# Antibody variants against a bacterial YbhB/YbcL family Raf kinase inhibitor-like protein

Target sequence: MTISSPAFQHNQSIPPKYTCDGANINPPLTISDVPEDGKSLVLIHDDPDAPVGLWIHWLLWNIDPKTTEIPENSIPKGAVEGTTSWKRTGYGGPCPPDGQHRYFFKLYTLDTKLDLPASTEKDELETAMKDSILAKAELIGLYKRR

Starting heavy and light variable domains, each numbered sequentially: VH: QVQLQESGPGLVKPSETLSLTCTVSGFSIGGNFDHWVRQAPGKGLEWLGVIYNMDVTHYNTPFTSRLTISVDTSKNQFSLKLSSVTAADTAVYYCARSGMETGVHWGQGTLVTVSS VL: EIVLTQSPDFQSVTPKEKVTITCRASQSVSSYLHWYQQKPDQSPKLLIKHATELLSGIPSRFSGSGSGTDFTLTINSLEAEDAATYYCQQGNKFPHTFGQGTKLEIK

Here is the predicted structure of the unmutated complex.
């Protein structure tokens, strides 16, 4: 299973358009080679390089396992967005206070769908998926403020 | 060399609002994680909250109804307001700023006593 | 909320001894655990970030280890200036909680 973006290469810079220095919308994402027995996808977008801890930028679950593309500024059909470190649902783009940070797009294939409300945060989501993961993939983008 | 200095009244009456300002000096890059931490006399450190990107706040659970953290970018300052104080709010109050390249910088702390 | 429990609460130590302080989290904090030193009447000072990363200017006698729920701060040959209170803090989930502290005294 692979996750990539037509907007930036793995371990390369995220265009400012998808950050707090621009339109602050999700980048386009491409998904391939999802296991045939997958029932749903989960996407976790986070920054492990935030000072003093982890910052959660985007949470999605119940993405259709046949999804091959997520266009910019869009939510896949049927997906639910969870509550991020921004204290809201939805994408919050890279906004590092200083330095160059690594921004992870972590993709998971599950053998089930999840019955979780939009108020769900990362820890609850990870607990719910723990025994259902069939595959993992990641895309890393870099960003430094101008 | 980032420097932080707390300022505000050292004495606050019960039921009033404790108001502190942290003045930041030196060079820094963009937005920062700006924290308030307190320490009651002879006790451990208690994290109060943080403000990030000038507007997103996270507060420690006991303080969610009483605490406000705000930023004044024109003065390079951030502030704490704690409403409805009691003697239990007597503590040394620290401001701190964290960044990936700048590390964590702390103010010297200021004692605030809540007493009639 | 994630509770951090330090052990011991207090230790009287002889210079040149190896000192070990533990921090146990009530749930996994991955590697988002930090160690602070606080001397009397001073602000806290960050020693180690992300469980193992020693900050610049901190003596090499300090080291950190662990991940998940169990973490250790080690002082490999204690010096008199290391008399202080030590705190762990987690950054995995808000609120970012501190442990109750470990006080080291020289004897």
């Amino acid at each position: 299973m692979t996750i990539s973006s037509p907007a930036f290469q793995h371990n390369q810079s995220i265009p400012p358009k998808y950050t707090c220095d621009g339109a602050n919308i999700n980048p386009p994402l491409t998904i391939s080679d999802v296991p045939e027995d997958g029932k749903s996808l989960v996407l976790i977008h986070d920054d492990p390089d935030a000072p003093v801890g982890l910052w959660i930028h985007w949470l999605l679950w119940n993405i259709d396992p046949k999804t091959t593309e997520i266009p910019e500024n869009s939510i896949p059909k049927g997906a639910v967005e969870g509550t991020t470190s921004w204290k809201r649902t939805g994408y919050g783009g890279p906004c590092p206070p200083d330095g160059q940070h690594r921004y992870f797009f972590k993709l998971y294939t599950l053998d089930t769908k999840l019955d979780l409300p939009a108020s769900t945060e990362k820890d609850e989501l990870e607990t719910a998926m723990k025994d259902s993961i069939l595959a993992k993939a990641e895309l890393i983008g870099l960003y430094k403020r101008r | 060399q980032v420097q932080l200095q707390e300022s505000g009244p050292g004495l606050v009456k019960p039921s009033e609002t404790l108001s502190l300002t942290c003045t930041v000096s030196g060079f820094s890059i963009g937005g920062n994680f700006d924290h308030w931490v307190r320490q009651a006399p002879g006790k451990g450190l208690e994290w109060l909250g943080v403000i990030y990107n000038m507007d997103v706040t996270h507060y420690n659970t006991p303080f969610t109804s009483r605490l406000t953290i705000s930023v004044d970018t024109s003065k390079n300052q951030f502030s704490l307001k704690l409403s409805s104080v009691t003697a239990a709010d007597t503590a040394v109050y620290y401001c701190a700023r964290s960044g990936m390249e700048t590390g964590v910088h702390w103010g010297q702390g200021t004692l605030v006593t809540v007493s009639s | 909320e994630i509770v951090l429990t330090q052990s011991p609460d207090f230790q009287s130590v002889t210079p040149k001894e190896k000192v070990t302080i533990t921090c146990r989290a009530s749930q996994s904090v991955s590697s988002y655990l930090h160690w602070y030193q606080q001397k009397p009447d001073q602000s806290p000072k960050l020693l180690i970030k992300h469980a193992t990363e020693l900050l610049s200017g901190i003596p090499s006698r300090f080291s950190g280890s662990g991940s998940g729920t169990d973490f250790t701060l080690t002082i490999n040959s204690l010096e008199a200036e290391d008399a202080a209170t030590y705190y762990c803090q987690q950054g995995n989930k808000f609120p970012h909680t501190f442990g109750q502290g470990t006080k080291l005294e020289i004897k």

All structures and binding outcomes described here were computed, not measured.

## Serine in place of heavy Gly30 and Met100

Should the binder carry both serines, its affinity was predicted to rise greatly. Heavy Met100 had rested against target His101 and made a backbone hydrogen bond to Asp98. Ser100 kept both contacts and added hydrogen bonds to target Asp98, His101 and the Asp49 backbone, suggesting that a small hydroxyl suited this polar site. Heavy position 30 merely grazed target Arg145 instead of Pro97, while heavy Asp55 gained a salt bridge to target Arg88. Neither mutation was tested alone, and both entered the template, the best design so far and the basis for subsequent mutants.

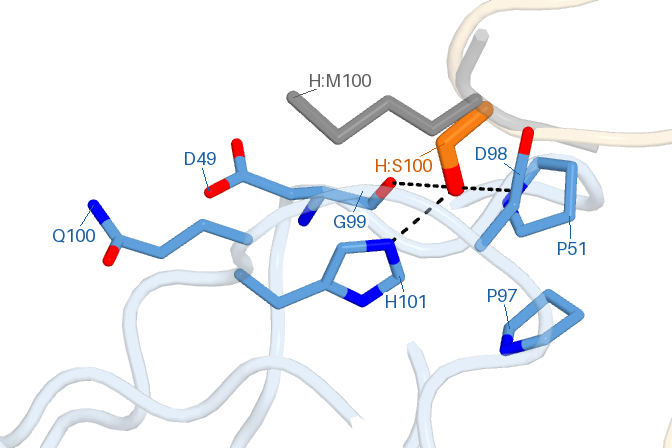
Serine (orange) in place of heavy Met100 (gray), with target residues including Asp49, Asp98 and His101 (blue). Here and below, any dashes link polar atoms that lie close in one sampled model; only those that persist from model to model count as bonds in the text.

## Tryptophan in place of heavy His35, aspartate in place of heavy His58

This mutant gave a large predicted affinity loss. Heavy Asp58 formed a salt bridge with target Lys87 but surrendered histidine's packing against Trp55 and Ser85 and its bond to the Ser85 backbone. Heavy Thr57 lost its hydrogen bond to target Lys87, and heavy Trp35 lacked histidine's faint contact with target Val52. The new charge pair apparently could not compensate.

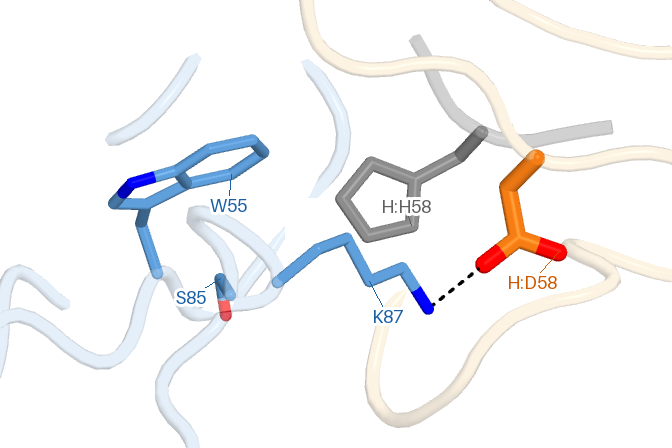
Aspartate in place of heavy His58, with target Trp55, Ser85 and Lys87.

## Valine in place of heavy Gly99, leucine in place of light His50

The binder with these mutations was predicted to fall far short of the template. Heavy Val99, like glycine, only brushed the target, while light Leu50 lost histidine's marginal contacts with target Pro48, Ala50 and Gly53. Heavy Ser100 and Glu101 stopped packing against target His101 and Gly99, respectively, so one or both mutations may have displaced heavy CDR3.

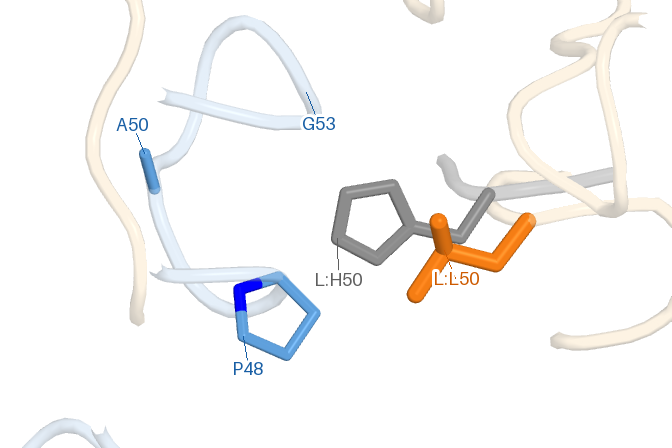
Leucine in place of light His50, with target Pro48, Ala50 and Gly53.

## Methionine in place of heavy Phe33, tryptophan in place of light His96

With this pair, affinity was expected to fall. Heavy Phe33 had lain against target Pro51, Val52, Trp55 and Pro97, whereas methionine retained only Pro51 and Trp55. Light position 96 shifted from target Val52 to Gly53. The flat phenyl ring plausibly filled this nonpolar patch better, although either mutation could have been responsible.

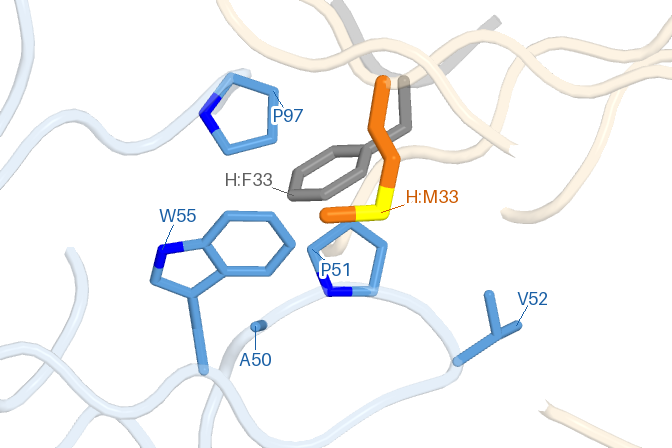
Methionine in place of heavy Phe33, with target Pro51, Val52, Trp55 and Pro97.

## Glycine in place of heavy Ser98, isoleucine in place of light His34

The predicted result was a steep affinity loss. Both original residues had skimmed target Pro51 and Val52. Heavy Gly98 still grazed Pro51, but light Ile34 made no stable contact. These small losses, accompanied by gains elsewhere, did not explain the outcome.

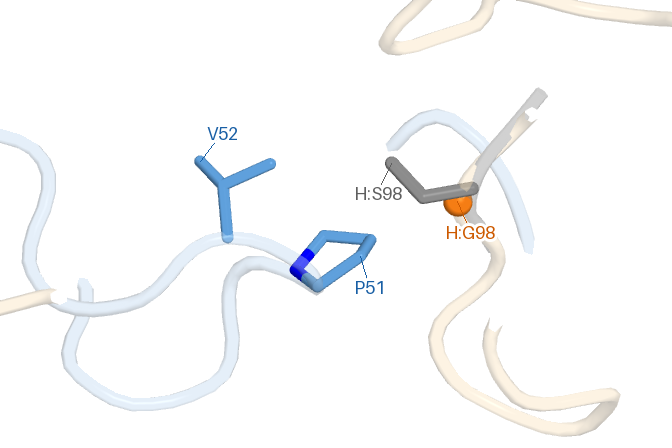
Glycine in place of heavy Ser98, with target Pro51 and Val52.

## Alanine in place of heavy Glu101

The alanine mutant was predicted to underperform the template. It preserved the backbone hydrogen bond to target Asp98 and removed a like charge near that residue, but lost glutamate's packing against target Gly99. That packing seemingly outweighed any repulsion.

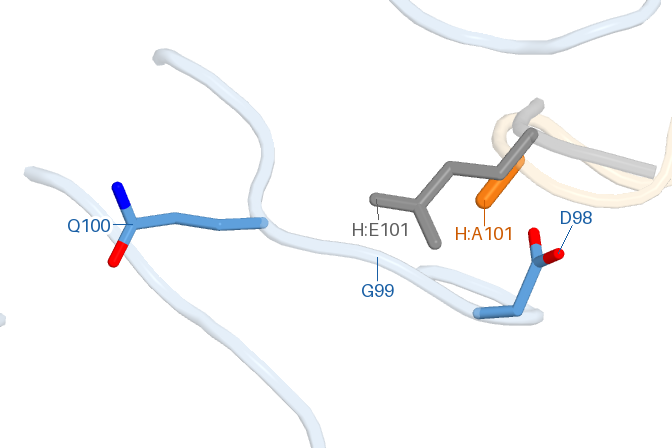
Alanine in place of heavy Glu101, with target Asp98, Gly99 and Gln100.

## Valine in place of heavy Thr57, glutamine in place of heavy Gly99

Should the binder carry both mutations, its affinity was expected to hold steady, and neither was retained. Heavy position 57 bonded to target Lys87 through its backbone, which valine could also supply. Heavy Gln99 remained, like glycine, at the fringe of target Pro51 and Asp98.

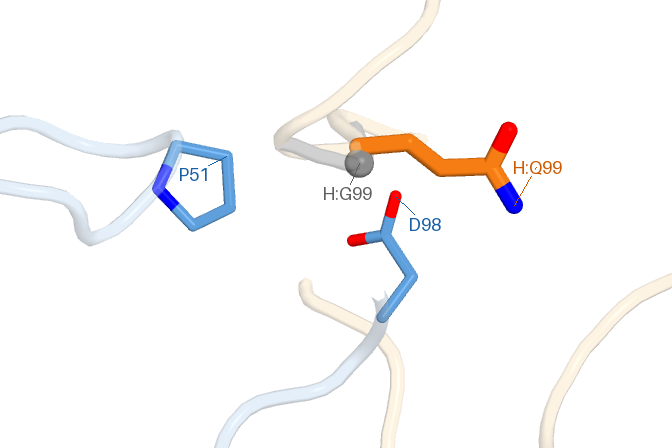
Glutamine in place of heavy Gly99, with target Pro51 and Asp98.

## Tyrosine in place of heavy Val56 and Glu101

The double tyrosine mutant showed a predicted affinity loss. Heavy Tyr101 kept glutamate's contacts without its charge, adding packing against target Asp98 and a hydrogen bond to the Gln100 backbone. However, heavy Tyr56 lost valine's contact with target Lys87, and heavy Thr57 and His58 lost their hydrogen bonds to target Lys87 and Ser85. The disturbance in heavy CDR2 may have dominated.

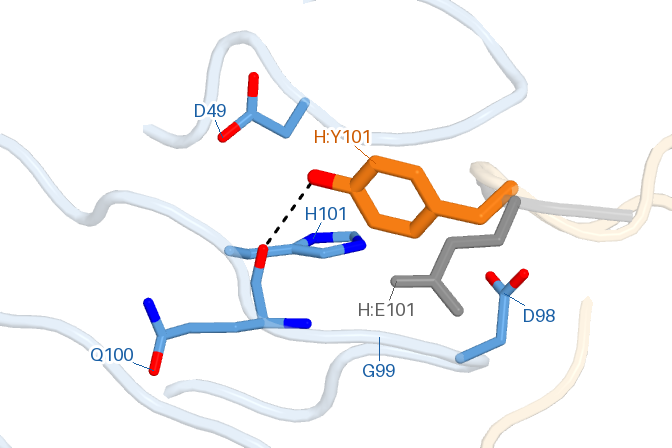
Tyrosine in place of heavy Glu101, with target Asp98, Gly99 and Gln100.

## Leucine in place of heavy Gly99, lysine in place of light Ser31

This binder roughly matched the template in predicted affinity and was not carried forward. Heavy Leu99 packed against target Asp98, which glycine had scarcely reached. Light Lys31 brought a positive charge near target Arg102, where serine had made no lasting contact. The effects may have cancelled, or both been small.

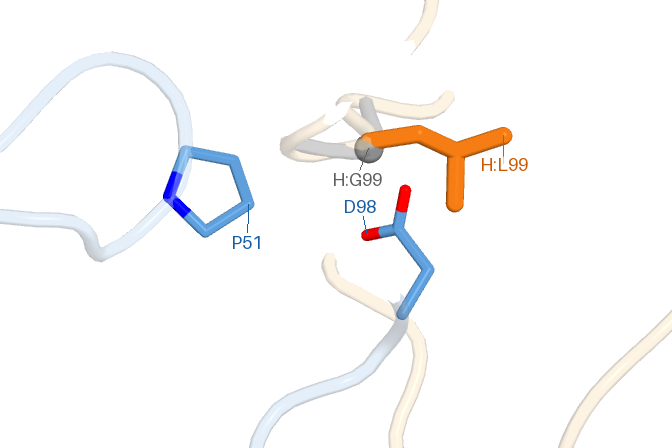
Leucine in place of heavy Gly99, with target Pro51 and Asp98.

## Tyrosine in place of heavy Val56

With this tyrosine alone, affinity was predicted to fall sharply. It retained contact with target Trp55 and Trp86 but not Lys87, and the hydrogen bonds of heavy Thr57 and His58 again disappeared. The bulky ring probably dislodged its neighbours, at a cost that new light-chain contacts did not repay. The milder loss in the double tyrosine mutant suggested that heavy Tyr101 had partly compensated.

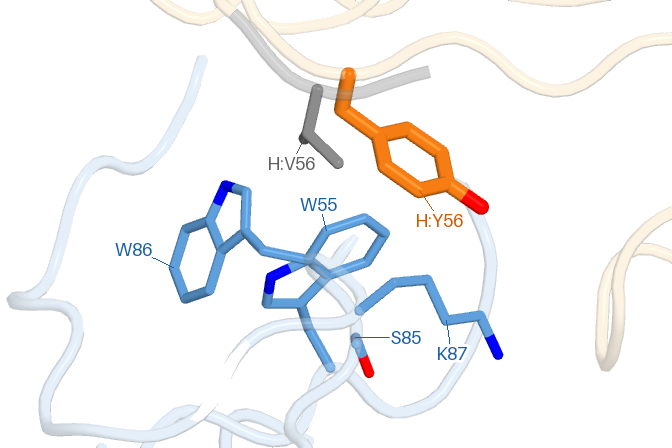
Tyrosine in place of heavy Val56, with target Trp55, Ser85, Trp86 and Lys87.

## Leucine in place of heavy Tyr52

The leucine mutant was predicted to bind far more weakly than the template. It still packed against target Trp55 and Trp86, but lost tyrosine's contact with Cys95, including the hydrogen bond to its backbone. Heavy Asp55 and Val56 also released target Arg88 and Lys87. Hydrophobicity alone seemed insufficient without tyrosine's reach and hydroxyl.

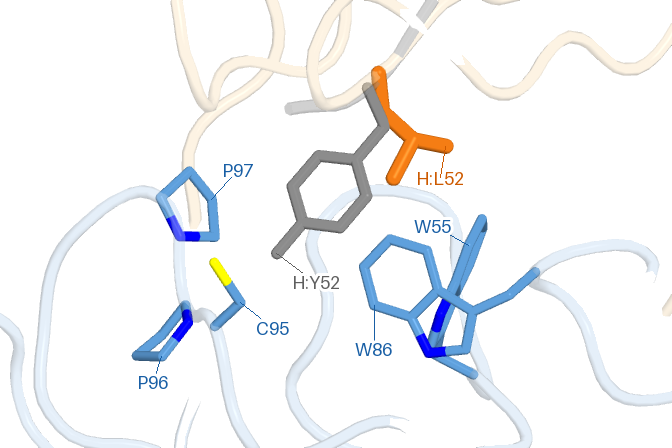
Leucine in place of heavy Tyr52, with target Trp55, Trp86 and Cys95.

## Tyrosine in place of heavy His58

Should the binder carry this tyrosine, its affinity was expected to rise, and the mutant became the template. Like histidine, tyrosine packed against target Trp55 and Lys87 and bonded to the Ser85 backbone, though it no longer packed against Ser85. Light Tyr32 traded packing against target Pro48 and Leu54 for a bond to the Pro48 backbone. Light Phe94 gained target Val52, and the backbone bond of light Gly91 moved from target Leu54 to Gly53. The benefit may therefore have come from a broader resettling of the interface.

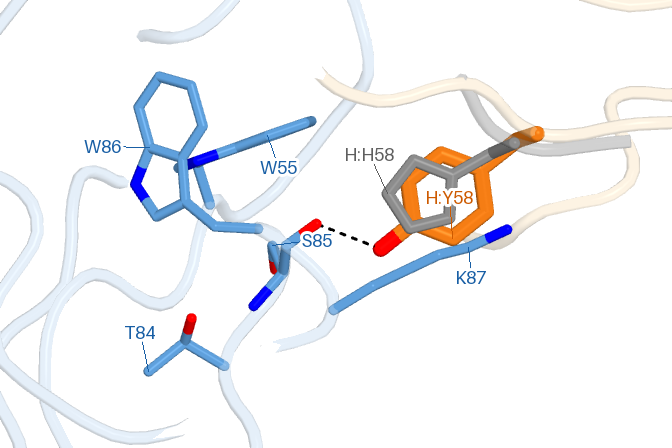
Tyrosine in place of heavy His58, with target Trp55, Ser85 and Lys87.

## Glycine in place of heavy Ser30, isoleucine in place of heavy Asn53

This pair gave approximate parity in predicted affinity, leaving the template unchanged. Heavy Ile53 lay against target Trp86 as asparagine had, and heavy Gly30 brushed target Pro97, whereas serine had no persistent contact. Heavy Asp55 lost its salt bridge to target Arg88 without evident net cost.

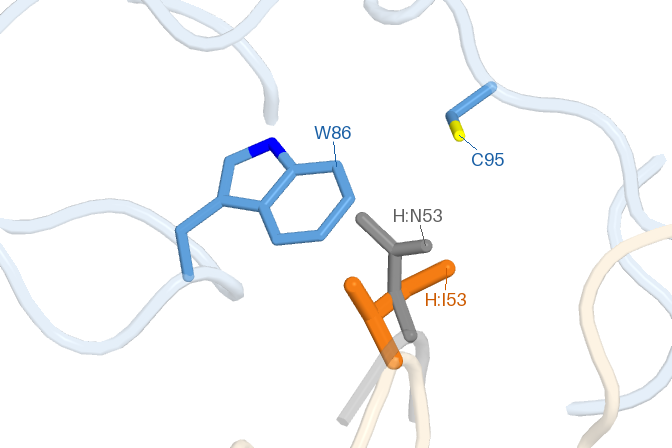
Isoleucine in place of heavy Asn53, with target Trp86 and Cys95.

## Valine in place of heavy Tyr58, aspartate in place of heavy Gly99

The binder with these mutations was predicted to trail the template by far, and could not be reliably positioned on the target, so any explanation was tentative. Valine lacked the ring and hydroxyl with which heavy Tyr58 had engaged target Trp55, Lys87 and Ser85. Heavy Asp99 might also have repelled target Asp98, which glycine had grazed.

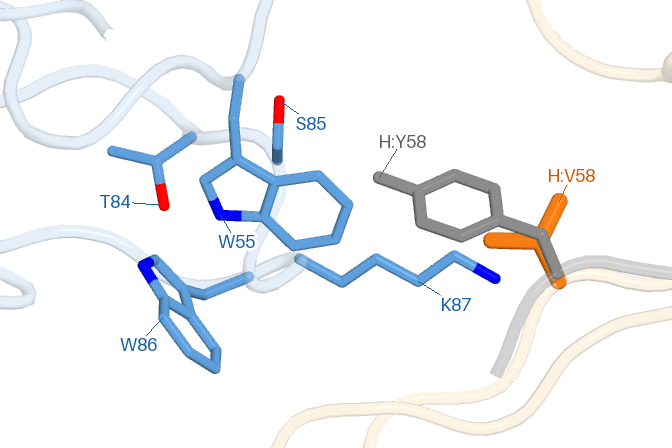
Valine in place of heavy Tyr58, laid onto the template's pose, with target Trp55, Ser85 and Lys87.

## Glycine in place of heavy Ser30, isoleucine in place of light Gly91

With both mutations, affinity was predicted to rise, and both were kept. Light Ile91 exchanged glycine's backbone hydrogen bond to target Gly53 for packing against Val52, while heavy Gly30 added only a faint contact with target Arg145. Heavy Asp55, heavy Val56 and light Phe94 lost contact with target Arg88, Lys87 and Trp55, respectively. Better burial of target Val52 was a plausible cause of the gain, although the isoleucine was never tested alone.

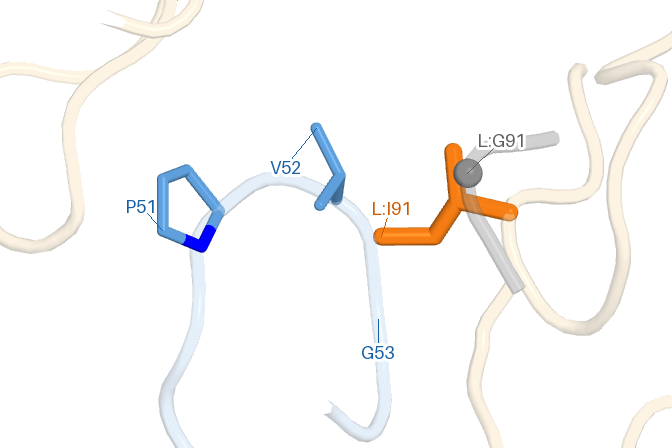
Isoleucine in place of light Gly91, with target Pro51, Val52 and Gly53.

## The design with heavy Tyr58, heavy Ser100 and light Ile91

This last mutant was the best overall, far exceeding the start in predicted affinity, and its interface was modelled with confidence. Heavy position 30 had returned to its original glycine.

Final sequences: VH: QVQLQESGPGLVKPSETLSLTCTVSGFSIGGNFDHWVRQAPGKGLEWLGVIYNMDVTYYNTPFTSRLTISVDTSKNQFSLKLSSVTAADTAVYYCARSGSETGVHWGQGTLVTVSS VL: EIVLTQSPDFQSVTPKEKVTITCRASQSVSSYLHWYQQKPDQSPKLLIKHATELLSGIPSRFSGSGSGTDFTLTINSLEAEDAATYYCQQINKFPHTFGQGTKLEIK

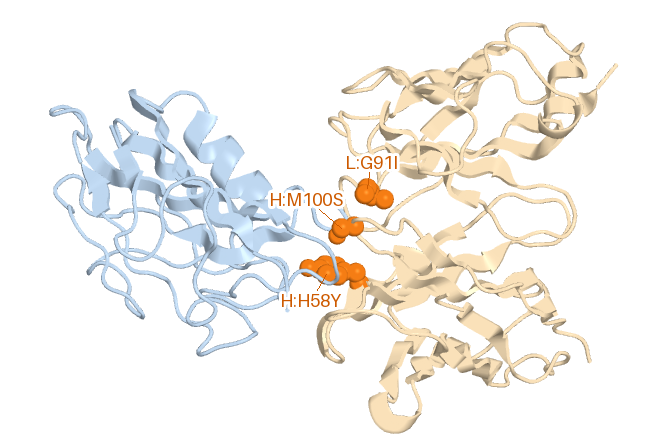
The final complex, with the target pale blue, the binder pale orange and side chains differing from the start as orange spheres.

The predictions favored aromatic residues around target Trp55: heavy Phe33 for nonpolar packing, and heavy Tyr52 and Tyr58 for packing combined with hydrogen bonds to the target backbone at Cys95 and Ser85. They also favored designs with a small hydroxyl at heavy position 100, facing target Asp49, Asp98 and His101, and enough side chain at heavy position 101 to reach target Gly99. In the best design, light Ile91, Phe94 and His96 gathered around target Val52, light Tyr32 lay along the same loop, and light Lys93 paired with target Asp123.

Heavy positions 30, 53, 57 and 99 tolerated some substitutions in paired mutants. The predictions disfavored bulky tyrosine at heavy position 56, truncation to alanine at heavy 101, and mutants lacking the ring at heavy 33, 52 or 58, even when a new salt bridge formed in its place.